Client: The target is a DUF835 domain-containing protein from Acidiplasma, possibly just one domain of it: MGFLRIIKTDRSSINSLLSRYKIGKILISDGIILDKTVLNYNVKIQRVLTPYQLENILINSHEGSFLIVISTITLESWDTMELSVVSDLIRRMVAYGNDIVINLAGPETLNCEMIQ

The starting nanobody, numbered sequentially along its chain, is: EVQLVESGGGLVEAGGSLRLSCVASGLTSSIQSMAWFRQVPGQEREFVSHIYWSVGFTYYADSVKGRFTISRDNAKNAMYLQMNELKPDDTAVYYCAANTGDEVEVQPAESYNFWGQGTQVTVSS

The two are predicted to dock like this:
Amino acid sequence: MGFLRIIKTDRSSINSLLSRYKIGKILISDGIILDKTVLNYNVKIQRVLTPYQLENILINSHEGSFLIVISTITLESWDTMELSVVSDLIRRMVAYGNDIVINLAGPETLNCEMIQ
Amino acid sequence: EVQLVESGGGLVEAGGSLRLSCVASGLTSSIQSMAWFRQVPGQEREFVSHIYWSVGFTYYADSVKGRFTISRDNAKNAMYLQMNELKPDDTAVYYCAANTGDEVEVQPAESYNFWGQGTQVTVSS
């Protein structure tokens, strides 16, 4: 059994999360920009625009630990059915032993440097 | 500072439905997450369902997925658990819980700062 953790703070450094958790893959929603220092960690980074894209990525990913950085604007744009798909996917991933950290980010959490 | 009051428990036949309610009062603007737990005597509290308050993100234990639905009414500071297709194994005292911090680990009971006193749900076969 893995864990699910939700962190609201917009000021949490992604680096602080990466040092607290053994993250294999970071998923970032539209408008999120990561500081280049993230590349000092052994972590894969992938952009997610839709709930179905998130599902496809997570089903095909085997890193075992994920940081999902999602803006509240993006999350609010997803309807109830889309949120239900994501919730069920996360439940199945955690039950299988994956660790998932969700960072709920507002617009003010944008970093000044781009990472691809 | 936050008080939680559950209601809606009772006796129901297997296959039936119940709706639990939890009303929050006090410093309710500080609530970030709410959850339902259940407990059978002699066992630890078991996670049932969670809702992240501001955006309505929900999360369910495997044992209740598809049968239970958590929802909220922000205007009433209320959380609900609609329980359908009830089984004898669902018999327990159900607790409402809340977290007021910036961070929550969803499943452990120790992640929640405030608790209701519980409501009994009994499912007969």

Consultant: All the structures and binding outcomes here are computed predictions, not measurements.

Client: Does the nanobody's Pro108Lys mutant retain, exceed or fall short of the starting design's binding?

Consultant: It is predicted to exceed it, and becomes the running best. Neither proline nor lysine at this CDR3 position makes steady contact with the target, and binder Phe57 loses its contact with target Ile102, so the contacts don't explain the gain.

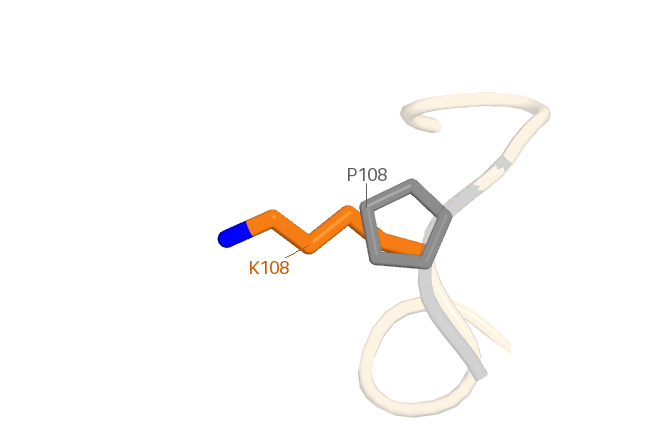
Pro108Lys, with the old side chain gray and the new one orange; target residues, blue in these close-ups, are too distant to appear here. Each close-up shows one of several predicted models, with close polar atoms joined by dashes; the discussion ignores those that don't recur across predictions.

Client: Tyr52Trp, Val55Ala and Thr58Asp together: good idea or bad idea for binding?

Consultant: Bad idea; predicted binding drops sharply. Yet these CDR2 positions keep their partners on the target: 52 lies against Ile6 and Leu104, 55 touches Leu75, and 58 keeps its backbone hydrogen bond to Ser87. Binder Phe57 even regains target Ile102. The contacts leave the loss unexplained.

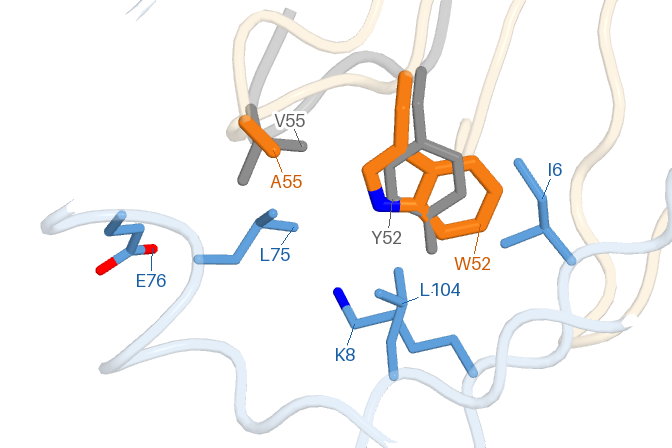
Tyr52Trp and Val55Ala, with target Ile6, Leu75 and Leu104.

Client: Would Glu103Gln help or hurt the interaction?

Consultant: Hurt, and badly, in the prediction. Glu103, in CDR3, forms salt bridges with target Arg5 and Arg20 and rests against Ile7. The mutant has no reliable bound position. Glutamine is similar in size but neutral, which suggests that the negative charge matters.

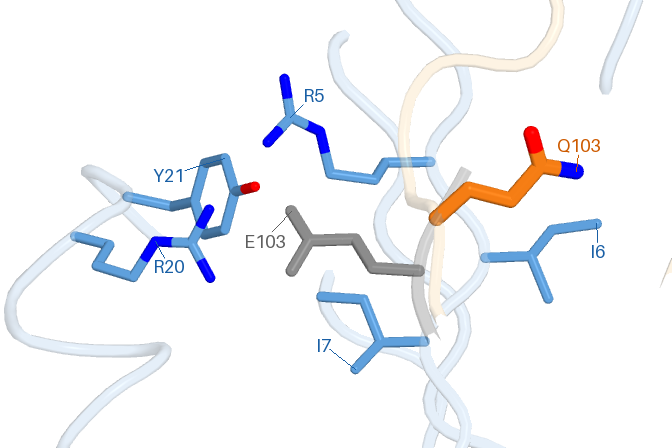
Glu103Gln laid onto the earlier design's pose, with target Arg5, Ile7 and Arg20.

Client: How does Glu103Leu compare with the running best?

Consultant: Its predicted binding falls far short, again with no dependable placement on the target. Leucine might suit target Ile7, but it cannot pair with the arginines as glutamate does.

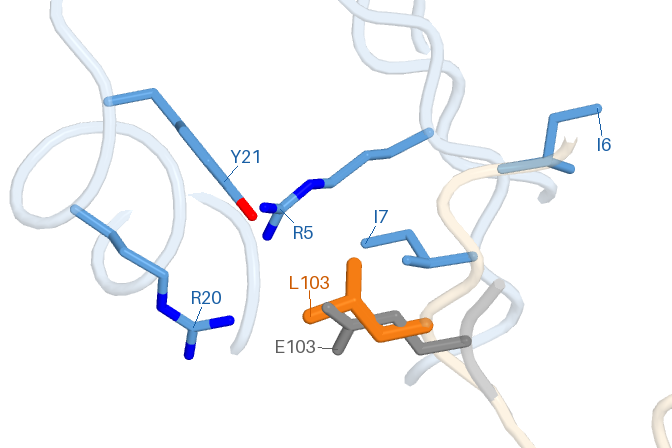
Glu103Leu, with target Arg5, Ile7 and Arg20.

Client: Is Tyr59Glu a good idea or a bad one?

Consultant: A bad one; expected affinity plunges. Tyr59, in CDR2, lies against target Leu4, Ile90 and Arg91, whereas the mutant cannot be placed with confidence. Glutamate could in principle pair with Arg91, but it probably makes a poor replacement for a ring covering hydrophobic side chains.

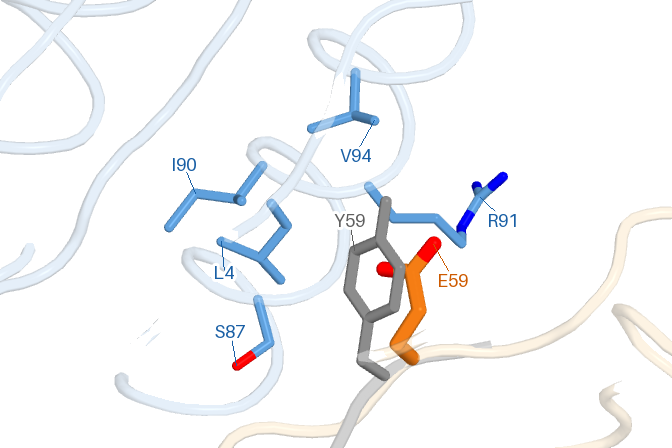
Tyr59Glu, with target Leu4, Ile90 and Arg91.

Client: Does Glu103Trp help or hurt?

Consultant: It hurts greatly, as modelled. Tryptophan does settle against target Arg5 and Ile7, but the salt bridges to Arg5 and Arg20 are gone. Packing apparently cannot stand in for charge here.

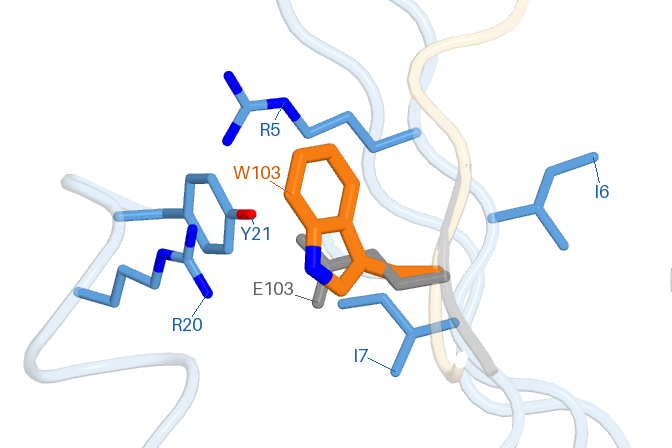
Glu103Trp, with target Arg5, Ile7 and Arg20.

Client: Does Val55Leu retain, exceed or fall short of the running best's binding?

Consultant: It is predicted to retain it, roughly. Valine touches target Leu75, while leucine reaches Leu104 instead. Trading one hydrophobic partner for another seems an even exchange, and the running best keeps valine.

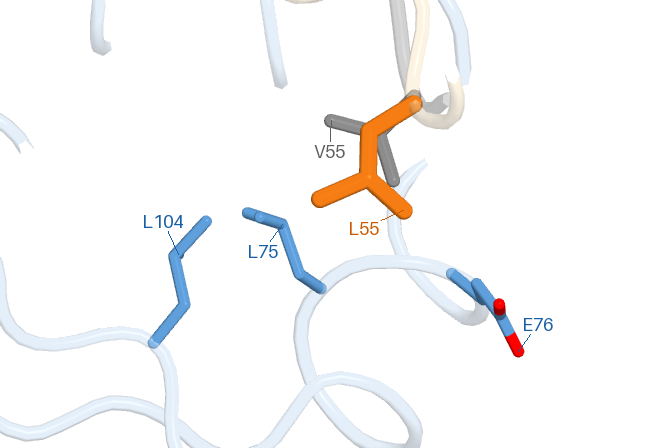
Val55Leu, with target Leu75 and Leu104.

Client: Val55Gln, Tyr59Asp and Gln107Glu: good idea or bad?

Consultant: Bad; computed binding drops steeply, and the bound arrangement becomes uncertain. Val55 and Tyr59 cover hydrophobic target residues, including Leu75 and Ile90, while Gln107 in CDR3 only grazes target Phe3, Leu4 and Val94. Losing the ring at 59 is a plausible cause, given Tyr59Glu, but the substitutions can't be separated.

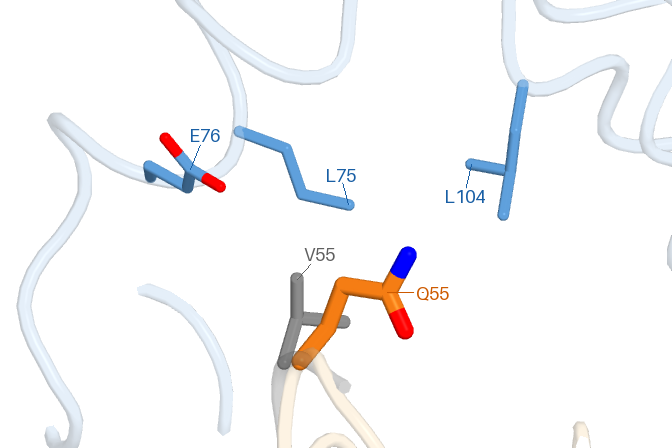
Val55Gln laid onto the earlier design's pose, with target Leu75, Glu76 and Leu104.

Client: Would Val104Thr help or hurt?

Consultant: Hurt, according to the prediction. This CDR3 position keeps its backbone hydrogen bond with target Ile6, so the contacts show no obvious loss. Threonine swaps a methyl for a hydroxyl, which may be less welcome beside that hydrophobic residue.

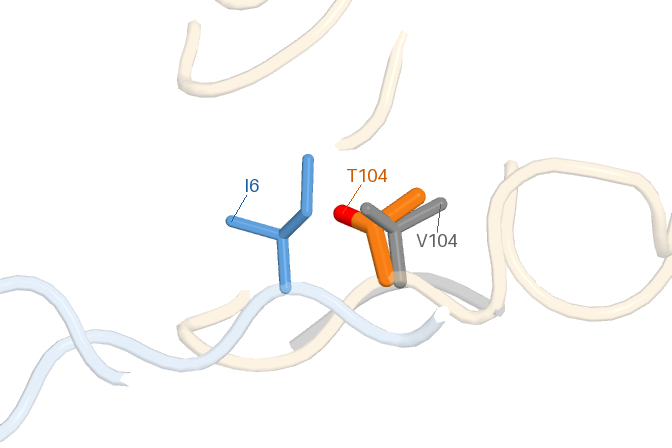
Val104Thr, with target Ile6.

Client: Where does a mutant with Val55Ile, Val104Ile and Gln107Ala stand against the running best?

Consultant: It exceeds it in predicted binding and becomes the running best, with Lys108 still in place. Ile55 stays on target Leu75. Ile104 keeps the backbone hydrogen bond with target Ile6 and now also nestles against that residue. Ala107 gives up glutamine's glancing contacts. The added hydrophobic packing may contribute, but no substitution can be credited alone.

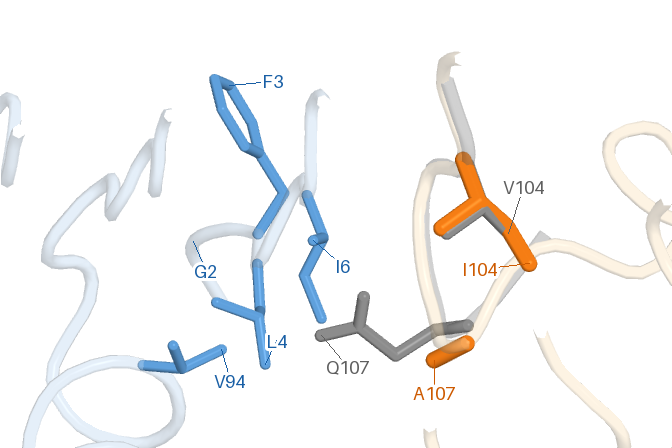
Val104Ile and Gln107Ala, with target Phe3, Leu4, Ile6 and Val94.

Client: Are Phe57Leu, Asp102Tyr and Val106Tyr a good idea together?

Consultant: No, predicted affinity falls heavily, and no convincing complex emerges. In the running best, Phe57 of CDR2 sits on target Ile6 and Ser87. In CDR3, Asp102 and Val106 hydrogen-bond, backbone to backbone, with target Lys8 and Leu4 respectively, and Val106 fits against Leu4 and Ile6. Bulky tyrosines might disrupt that strand-like pairing, though the smaller side chain at 57 could also be responsible.

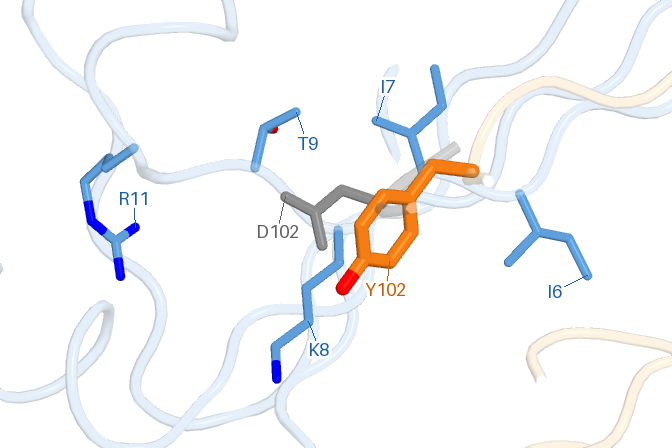
Asp102Tyr, with target Ile7, Lys8 and Arg11.

Client: Would Tyr59Phe help or hurt the interaction?

Consultant: It is expected to hurt. The ring keeps target Leu4 and Ile90 but trades Arg91 for Ser87. Binder Lys65 also loses Arg91, and binder Phe57 leaves target Ile6 for Leu83 and Ile102. Tyrosine's hydroxyl may help hold the ring and its neighbours in position.

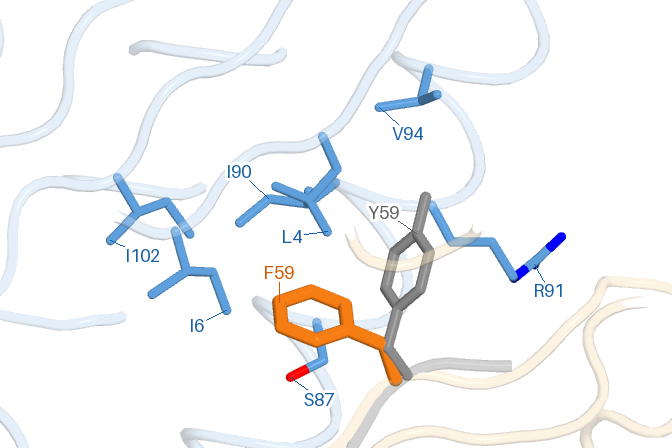
Tyr59Phe, with target Leu4, Ser87, Ile90 and Arg91.

Client: With Ile55Met, Asp102Leu and Glu105Phe, is the running best's binding retained, exceeded or reduced?

Consultant: Greatly reduced in the prediction, with no trustworthy binding geometry. Glu105, in CDR3, lies against target Phe3 and Arg5 and forms a salt bridge with the latter, which phenylalanine cannot do. Removing acidic side chains near target Arg5 and Lys8 could be costly, though the change at 55, beside target Leu75, may play a part too.

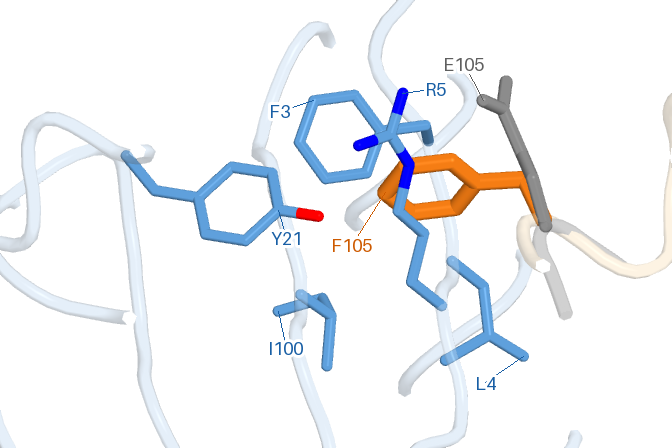
Glu105Phe laid onto the earlier design's pose, with target Phe3, Arg5 and Tyr21.

Client: Ile55Met, Thr58Ser and Tyr59Trp: good idea or bad idea?

Consultant: Bad idea; modelled binding is far weaker. Met55 still reaches target Leu75, but Ser58 only brushes target Ser87, losing the hydrogen bond. Trp59 keeps target Leu4 while leaving Ile90 and Arg91 for Ile6 and Ile102, and binder Phe57 loses target Ile6 and Ser87. The larger ring may displace Phe57, though this mutant doesn't isolate that effect.

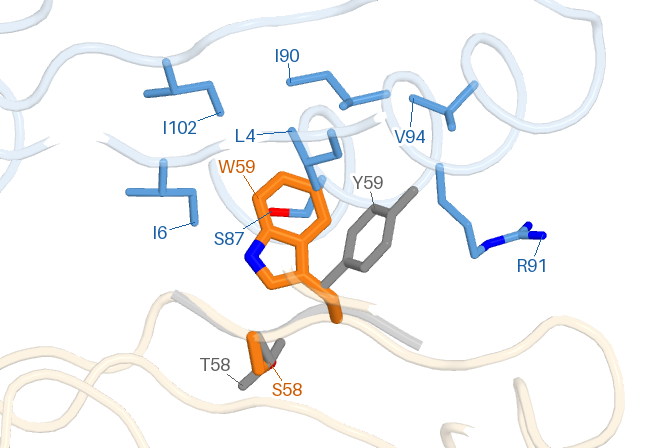
Tyr59Trp and Thr58Ser, with target Leu4, Ile6, Ser87, Ile90 and Arg91.

Client: Would Ile55Leu, Thr58His and Tyr59Gly help or hurt?

Consultant: Hurt severely, by prediction, leaving the nanobody without a well-defined place on the target. Leucine at 55 is tolerated in the earlier Val55Leu mutant, so suspicion falls on the others. Glycine has no side chain to cover target Leu4, Ile90 and Arg91, and histidine might disturb the backbone bond to target Ser87.

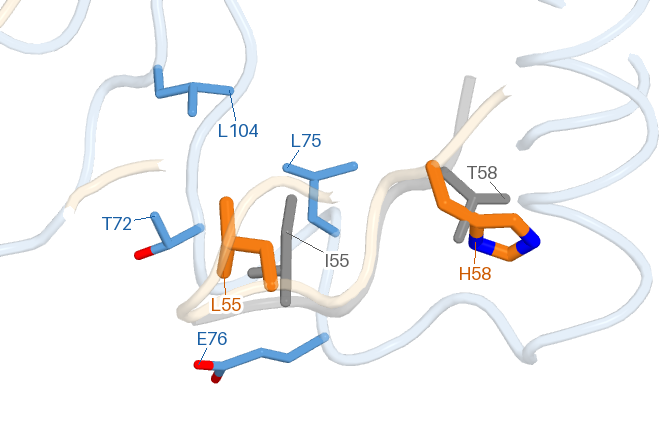
Ile55Leu and Thr58His, with target Thr72, Leu75 and Leu104.

Client: How do Ile55Thr, Glu103Leu and Glu105Tyr measure up to the running best?

Consultant: They fall far short in computed binding, and how the mutant would dock is unclear. It removes the glutamates that pair with target Arg20 and Arg5, and puts a polar group by target Leu75. Glu103Leu causes a large predicted loss by itself, so little can be said about the other substitutions.

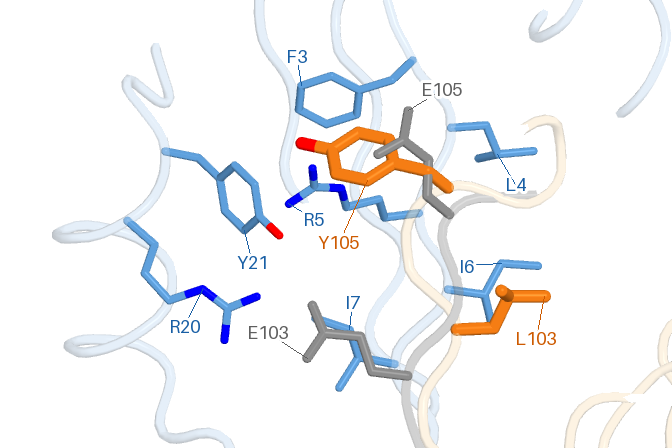
Glu103Leu and Glu105Tyr laid onto the earlier design's pose, with target Phe3, Arg5, Ile7 and Arg20.

Client: Ala107Gly: good idea or bad idea for binding?

Consultant: Neither, really; predicted binding holds steady. Neither residue has a lasting contact with the target, and binder Lys65 slips off target Arg91 without evident cost. The running best keeps alanine.

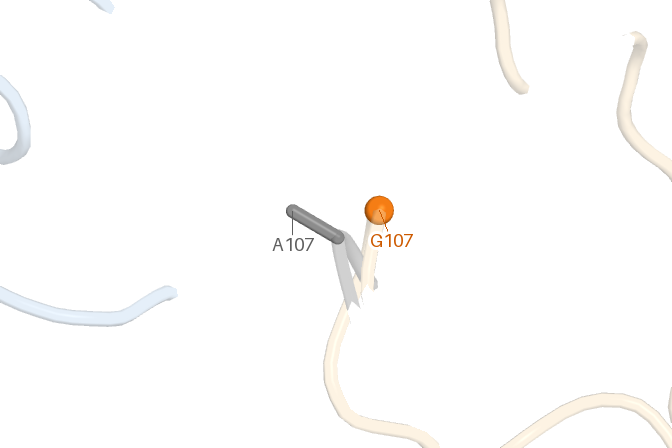
Ala107Gly, with no target residue near enough to be drawn.

Client: Which design is best overall?

Consultant: The one carrying Val55Ile, Val104Ile, Gln107Ala and Pro108Lys. It is predicted to bind far better than the start, with moderate confidence in the modelled interface. Its sequence is: EVQLVESGGGLVEAGGSLRLSCVASGLTSSIQSMAWFRQVPGQEREFVSHIYWSIGFTYYADSVKGRFTISRDNAKNAMYLQMNELKPDDTAVYYCAANTGDEIEVAKAESYNFWGQGTQVTVSS

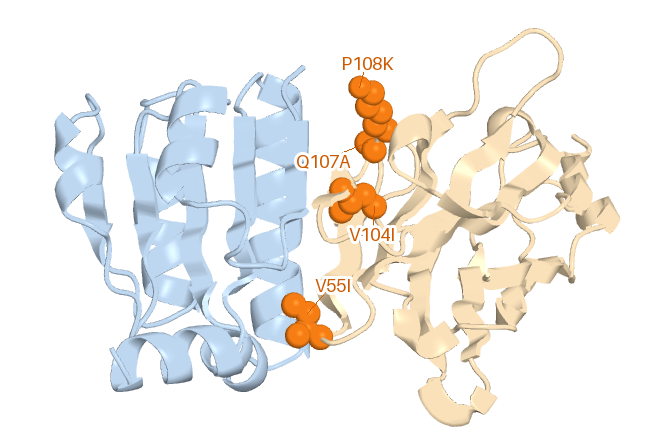
The final complex, with the target pale blue, the binder pale orange and the side chains that differ from the start as orange spheres.

Client: What does this target want from a binder?

Consultant: The predictions favor a CDR3 that pairs its backbone with the target's Leu4, Ile6 and Lys8, through binder positions 106, 104 and 102. Along that stretch, they favor alternating chemistry: hydrophobic Ile104 and Val106 against target Ile6 and Leu4, and acidic Glu103 and Glu105 facing target Arg20 and Arg5. The evidence for charge is strongest at 103; position 105 changes only alongside others.

In CDR2, they favor tyrosine at 59 over target Leu4, Ile90 and Arg91, where even phenylalanine does less well, and a medium-sized aliphatic side chain at 55 near target Leu75. The best design also keeps Tyr52 and Phe57 on target Ile6, Thr58 bonded to target Ser87, and framework Asp62 paired with target Arg91, though none is tested alone. Position 107 needs little side chain, and lysine is preferred to proline at 108 for reasons the contacts don't reveal.

The changes to avoid, on these predictions, are neutralizing Glu103, replacing Tyr59 and putting polar threonine at 104.